The starting design is a 118-residue nanobody (VHH) that sits on a largely helical surface of the integration host factor MihF from Nocardioidaceae.

Target: MTSQLGRVRARAKEEERRRQLLRRARLTEMLVIKALNALAQRGRGRRADVVAGEALRDLIGVEGVGLKEAVRLCRGEVDVAEFKRLSALGCPQSALTSTESDPKRP

Starting nanobody: QVQLVETGGGLVQPGGSLKLSCAASGSISSFRTVGWYRQAPGKQRELVATMFGSGTTYSEDSVKGRFTISRDNAKNTVYLQMNSLKPEDTAVYYCNAPGYYDPDYDYWGQGTQVTVSS

Here is the predicted structure of the unmutated complex.
Amino acid sequence: MTSQLGRVRARAKEEERRRQLLRRARLTEMLVIKALNALAQRGRGRRADVVAGEALRDLIGVEGVGLKEAVRLCRGEVDVAEFKRLSALGCPQSALTSTESDPKRP
Amino acid sequence: QVQLVETGGGLVQPGGSLKLSCAASGSISSFRTVGWYRQAPGKQRELVATMFGSGTTYSEDSVKGRFTISRDNAKNTVYLQMNSLKPEDTAVYYCNAPGYYDPDYDYWGQGTQVTVSS
Repeated sequence: MTSQLGRVRARAKEEERRRQLLRRARLTEMLVIKALNALAQRGRGRRADVVAGEALRDLIGVEGVGLKEAVRLCRGEVDVAEFKRLSALGCPQSALTSTESDPKRP
Repeated sequence: QVQLVETGGGLVQPGGSLKLSCAASGSISSFRTVGWYRQAPGKQRELVATMFGSGTTYSEDSVKGRFTISRDNAKNTVYLQMNSLKPEDTAVYYCNAPGYYDPDYDYWGQGTQVTVSS
């Protein structure tokens, strides 16, 4: 008797978590499509490159999407060096120099 | 060194509102992506909402319609407007931002306590 209500609540909680994970995956897919479209336009002018860089920065801003995964999601359209170059466009020059790393957050 | 500073937490009754602020100090002059996270006692830290550099926003279902994320670029500050607060929103709220050219480094604030209680 007492575990029945607990099991119902646990299943509802897990289904909500699953839906939230799926929504974040859909967000990631949308940002990948935007990045691939912008990458297809790069090299056509400075503004096109800046737009591509912004899309790449948005992509790596998604929780759980690091640089390595973001490059893989771009399907070989960029390597790590090009990803970094494009994502740096429009950023302050002083942010290019790493001093001391902050403690890594999980 | 880059630091994020959260302000605006406090004690509020259920149904009340709070507005949190996340301001950067140090070498970050513009936010590219800022996430709001919260951690209740004994629970894992969970994502609440994200403001991407493009202006695209995302909110978790548990807060959608109640919390609004916004940005003031002139003040280099991202806000979390929290309305219709519930006791389950009680947590320490943290903001997070990636570093410029090393997206694997995240910068975290120290957090601000939000308590929703009668």

The structures and binding effects described here are computed predictions, not measurements. Residues are numbered sequentially along each chain, with no antibody numbering scheme.

In the nanobody's CDR2, Phe52 lies against target Leu27, Leu31, Asp58, Gly61 and Val62. Ser54 hydrogen-bonds to target Asp58, and Tyr58 rests on target Leu27. Binder Thr33, Tyr37 and Tyr101 meet target Gly61, Glu63 and Leu96, respectively. Framework Asp61 forms a salt bridge with target Arg23, which is also close to the like-charged binder Lys64.

The first mutant, Thr33→Val in CDR1, is predicted to weaken binding. Threonine sits against target Gly61, whereas the valine mutant cannot be placed reliably. The two side chains are nearly the same shape, so the hydroxyl may matter.

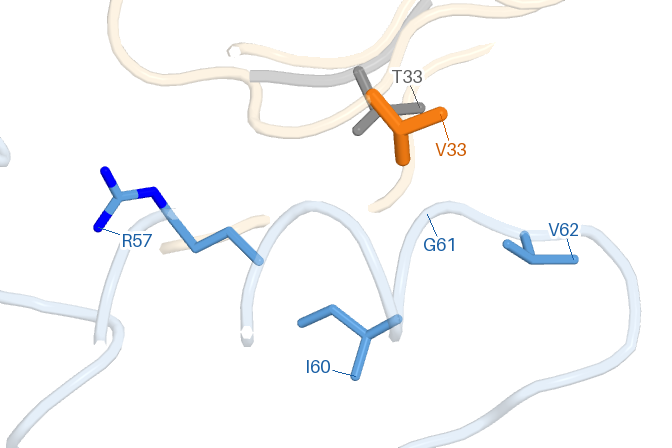
Thr33→Val overlaid on the earlier pose near target Arg57, Ile60, Gly61 and Val62, with the old side chain gray, the new one orange and target residues blue. Only one of the repeated predictions is pictured each time, with dashes for its possible hydrogen bonds; the text counts only contacts that most of the models share.

Tyr58→Leu in CDR2 is disfavored by the calculation. Tyrosine leans on target Leu27, and no dependable pose emerges without it. Leucine could suit such a nonpolar neighbor, but may lack the ring's reach.

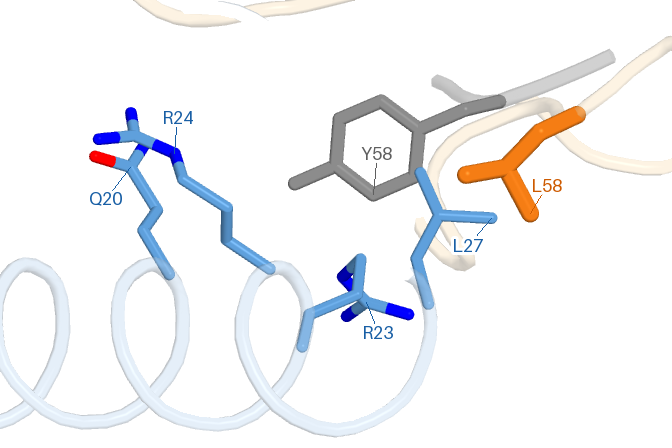
Tyr58→Leu beside target Gln20, Arg23, Arg24 and Leu27.

For Pro103→Asn in CDR3, the predicted effect is large and positive, and this mutant becomes the best design so far. Neither residue holds a stable contact with the target, but the pose shifts. Binder Tyr101 now lies by target Leu67, Lys84 and Ser87, binder Tyr100 meets target Ile60 and Leu96, and binder Phe31 reaches the target's Gly90–Pro92 loop. Proline restricts the backbone, so removing it may let CDR3 settle differently.

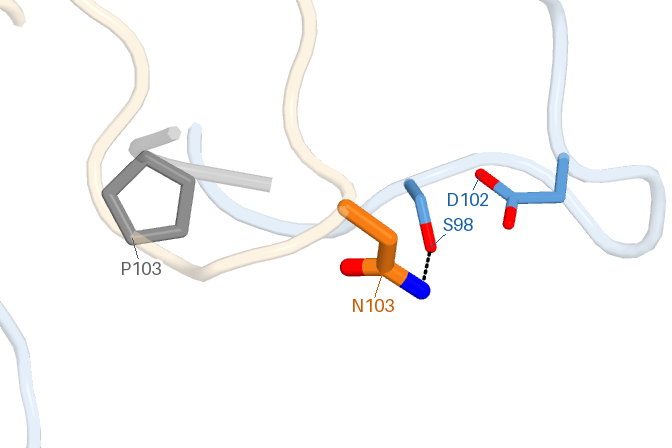
Pro103→Asn near target Ser98 and Asp102, with the old binder overlaid on the new pose.

With Asn103 carried forward, Thr33→Ile is predicted to weaken binding greatly. The threonine contact with target Gly61 gives way to an uncertain placement. Like valine, isoleucine removes the hydroxyl, and its added bulk may also fit poorly so near the target backbone.

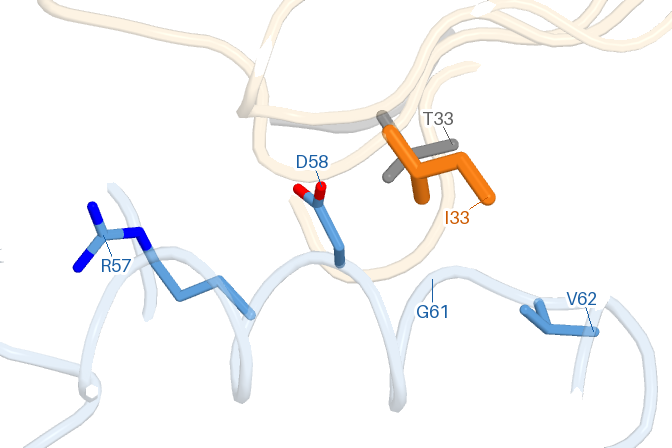
Thr33→Ile overlaid on the earlier pose, with target Arg57, Asp58, Gly61 and Val62.

The calculation strongly disfavors Ser54→Asn in CDR2. Serine touches target Glu54 and hydrogen-bonds to target Asp58 through both backbone and side chain. Asparagine yields no trustworthy pose; although it can donate hydrogen bonds, its longer side chain probably cannot reproduce that geometry.

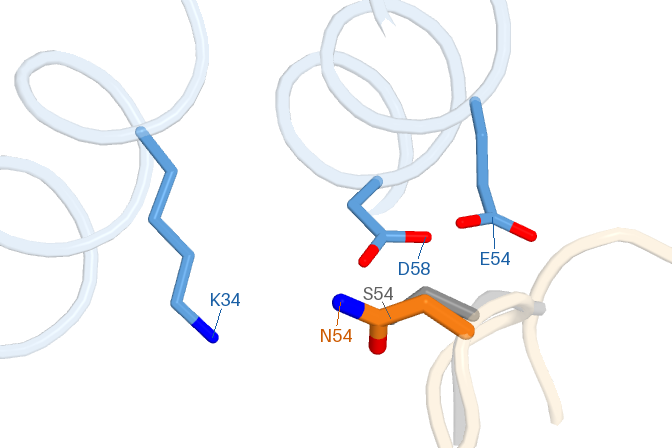
Ser54→Asn overlaid on the earlier pose, with target Lys34, Glu54 and Asp58.

Phe52→Ile has a strongly negative predicted effect. The ring spans target Leu27, Leu31, Asp58, Gly61 and Val62, and with isoleucine the complex is poorly defined. Hydrophobicity alone seems insufficient for this patch, which may need a broad, flat side chain.

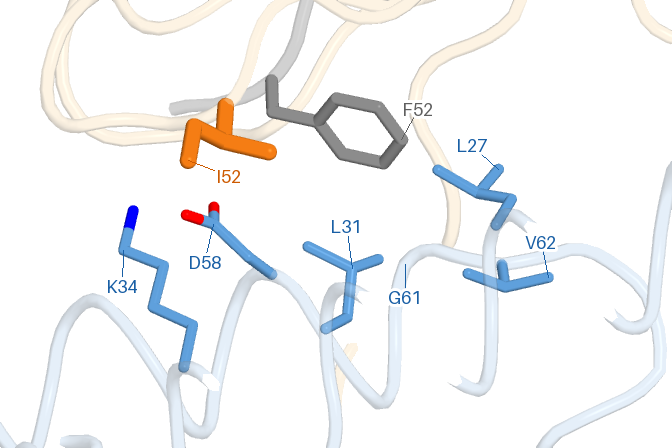
Phe52→Ile among target Leu27, Leu31, Lys34, Asp58, Gly61 and Val62.

In CDR3, Tyr101→Leu is expected to weaken binding sharply. Tyrosine contacts target Leu67 and Lys84 and hydrogen-bonds to Ser87, while leucine, which has no hydroxyl, meets target Ile60 in a shifted pose. Binder Glu60 and Asn103 pick up target Arg23 and Lys104, respectively, but binder Tyr37 leaves target Glu63. The new contacts apparently do not repay the losses.

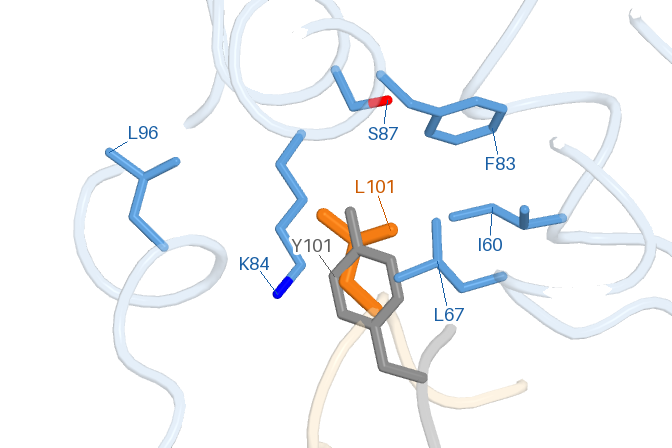
Tyr101→Leu with target Ile60, Leu67, Lys84 and Ser87.

Phe31→Met in CDR1 leaves predicted binding about the same and is not kept. Phenylalanine lies along target Gly90, Cys91, Pro92 and Ala95, while methionine finds no lasting partner. This suggests that the ring contributes little despite its many neighbors.

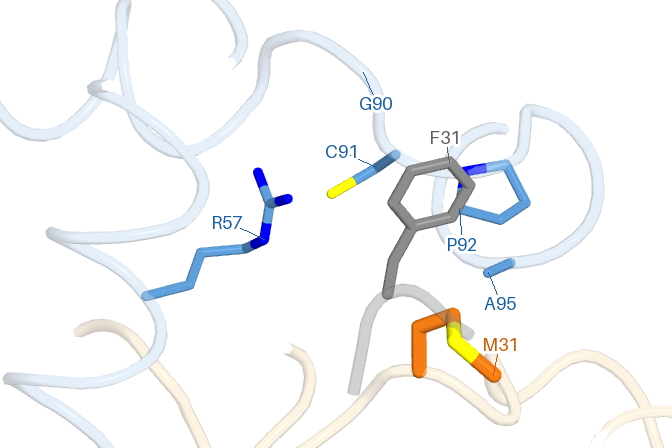
Phe31→Met near target Arg57, Gly90, Cys91, Pro92 and Ala95.

Tyr100→Phe in CDR3 is heavily disfavored by the calculation. The ring keeps target Ile60 and Leu96 and adds Ala95. As the pose shifts, binder Ser54 gains a hydrogen bond to target Lys34, and binder Glu60 and Asp104 reach target Arg23 and Thr97. These contacts do not explain why losing the hydroxyl costs so much.

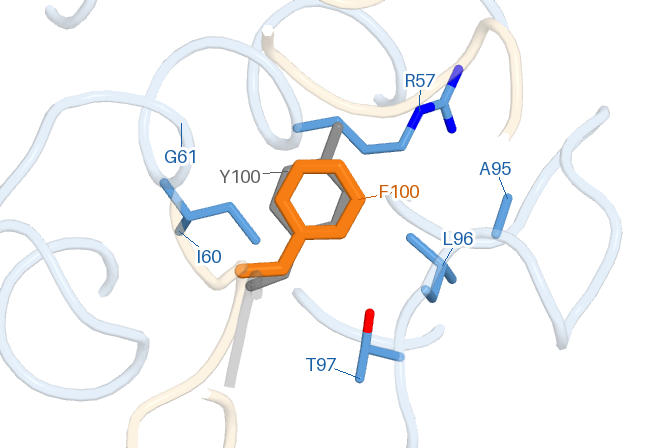
Tyr100→Phe with target Arg57, Ile60, Ala95, Leu96 and Thr97.

The predicted effect of Pro98→Arg in CDR3 is large and negative. Proline only grazes target Gly61, yet the arginine mutant has no reliable placement. A long, charged side chain may not fit here, or the proline may help shape the loop.

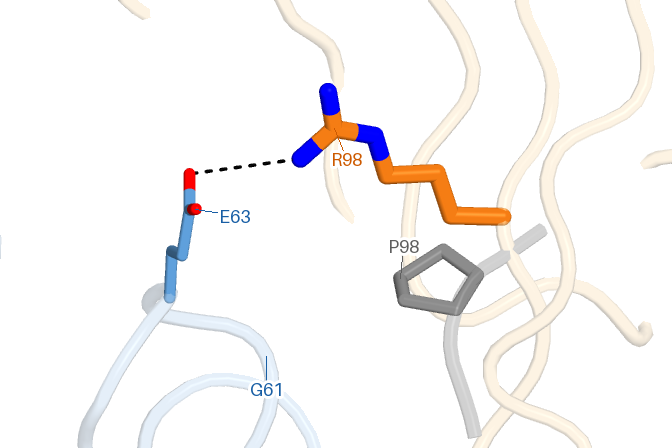
Pro98→Arg near target Gly61 and Glu63.

Thr33→Val, this time alongside Asn103, is predicted to weaken binding greatly. Threonine still rests on target Gly61 in this background, and valine again leaves the pose unresolved. Every swap tried here points to a role for the hydroxyl, although it shows no hydrogen bond to the target.

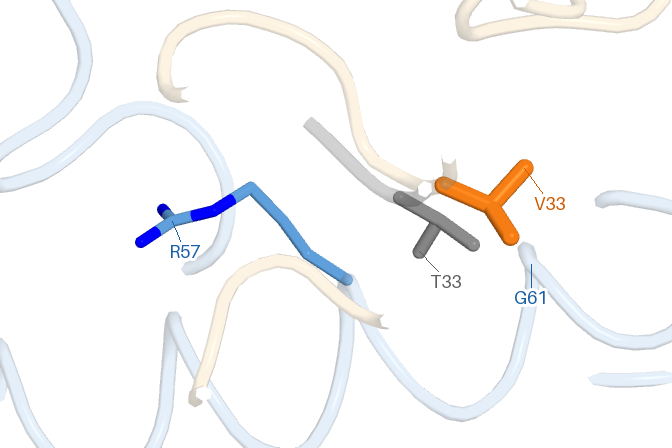
Thr33→Val beside target Arg57 and Gly61.

Phe31→Leu is roughly neutral in the calculation, so phenylalanine stays. Of the ring's target partners, leucine retains only Cys91. Meanwhile, binder Arg32 gains a hydrogen bond to the backbone of target Ala95, and binder Ser54 gains one to target Lys34. As with methionine, the position seems to tolerate another nonpolar side chain.

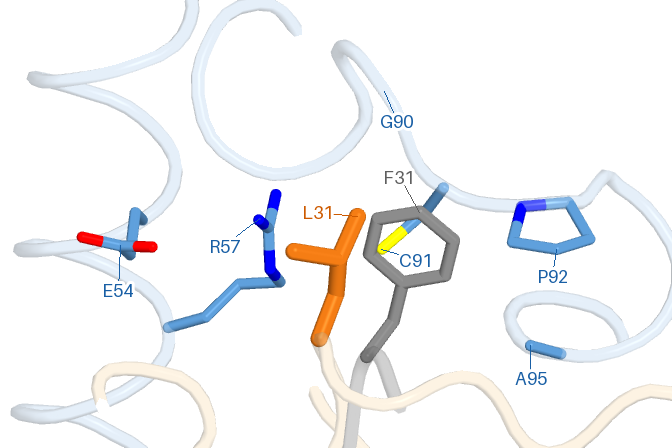
Phe31→Leu with target Gly90, Cys91, Pro92 and Ala95.

Ser27→Gln in CDR1 is predicted to strengthen binding, and it joins Asn103 in the best design so far. Serine sits against target Ser94, whereas glutamine only brushes Pro92, Ser94 and Ala95. The benefit may be indirect: binder Phe31 gains a backbone hydrogen bond to target Arg57, and binder Tyr58 and Tyr105 gain contacts with target Arg23 and Asp102, respectively.

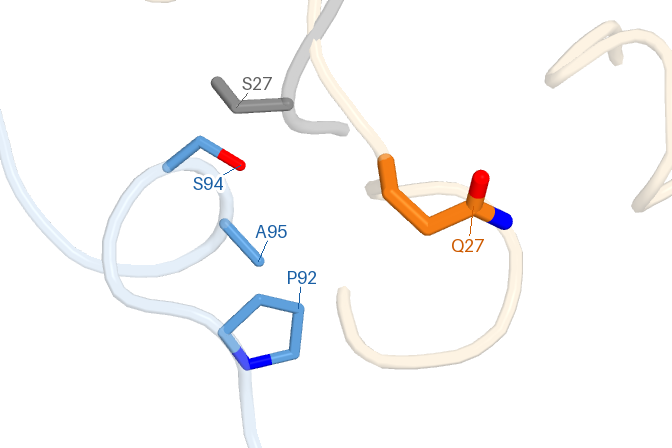
Ser27→Gln near target Pro92, Ser94 and Ala95.

On the design carrying Gln27 and Asn103, Ser54→His has a strongly negative predicted effect. Serine's fit against target Glu54 and Asp58 is replaced by an uncertain pose. Histidine, like asparagine, is polar but larger, which suggests that this site needs a small hydrogen-bond donor.

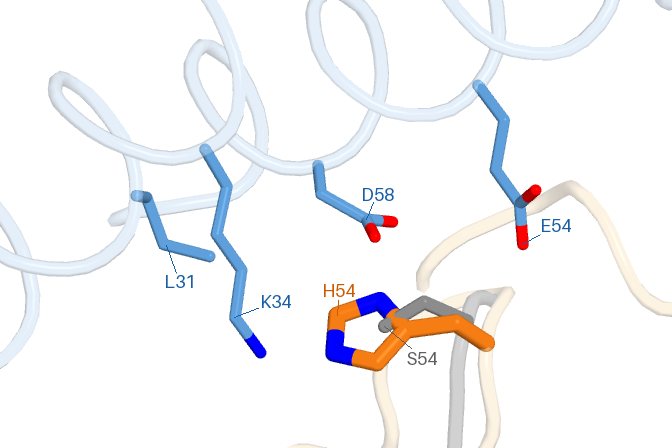
Ser54→His overlaid on the earlier pose, with target Leu31, Lys34, Glu54 and Asp58.

Phe52→Asn is predicted to weaken binding by a wide margin. The nanobody adopts a different pose, in which asparagine touches target Gly61 but not Leu27, Leu31, Asp58 or Val62. Together with the isoleucine mutant, this suggests that the aromatic ring anchors the nanobody on a mostly nonpolar patch.

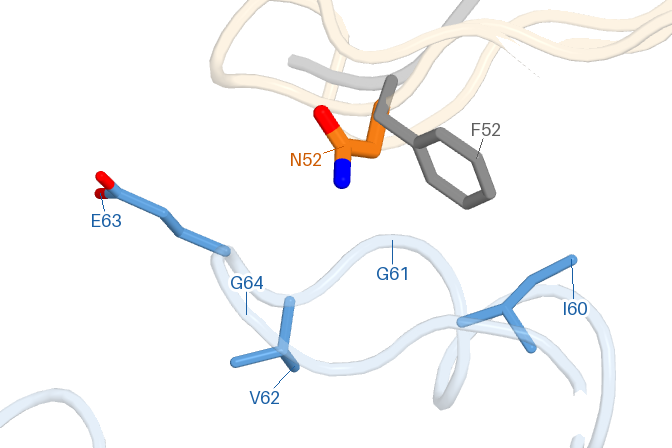
Phe52→Asn near target Ile60, Gly61, Val62 and Glu63, with the old binder overlaid on the new pose.

Tyr58→Leu, now combined with Gln27 and Asn103, is strongly disfavored by the calculation. Here tyrosine lies against target Arg23 and Arg24 as well as Leu27, and leucine again gives no credible pose. An aromatic face suits both arginine and leucine neighbors, and a shorter aliphatic side chain probably cannot cover the same surface.

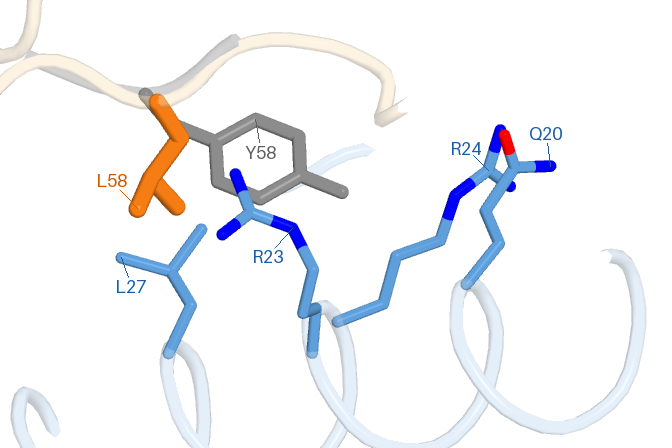
Tyr58→Leu overlaid on the earlier pose, with target Gln20, Arg23, Arg24 and Leu27.

The best design overall carries Ser27→Gln and Pro103→Asn. It is predicted to bind far better than the starting nanobody, with moderate confidence in the modelled interface.

Final nanobody: QVQLVETGGGLVQPGGSLKLSCAASGQISSFRTVGWYRQAPGKQRELVATMFGSGTTYSEDSVKGRFTISRDNAKNTVYLQMNSLKPEDTAVYYCNAPGYYDNDYDYWGQGTQVTVSS

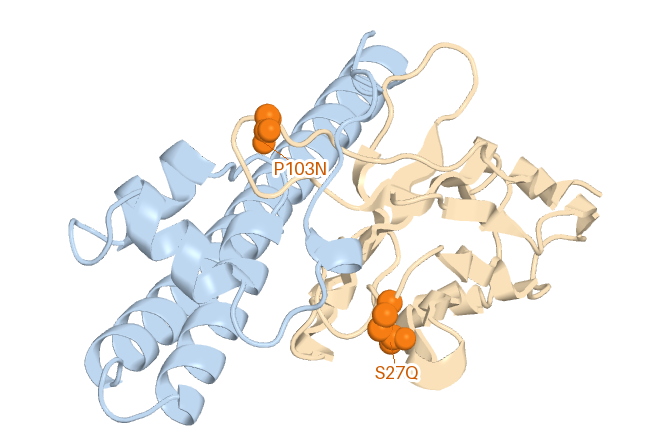
The final complex, with the target pale blue, the binder pale orange and the side chains from Ser27→Gln and Pro103→Asn as orange spheres.

Against this target, the predictions favor a binder centered on CDR2. That means phenylalanine at 52 over the target's Leu27, Leu31 and Val62 patch, a small serine at 54 to hydrogen-bond with target Asp58, and tyrosine at 58 along target Arg23, Arg24 and Leu27. Framework Glu60 and Asp61 add modelled salt bridges to target Arg24 and Arg23, respectively, though no swap tests them. Target Gly61 is best met by the compact binder residues Thr33 and Pro98. In CDR3, tyrosine is favored both at 100, against target Arg57, Ile60 and Leu96, and at 101, where it hydrogen-bonds to target Ser87.

The predicted gains come from binder positions with little direct contact, asparagine at 103 and glutamine at 27, while position 31 accepts phenylalanine, methionine or leucine. The calculations argue against enlarging binder Ser54, putting arginine at 98, making Thr33 purely nonpolar, removing the hydroxyl of Tyr100, or trading the rings at 52, 58 and 101 for smaller side chains.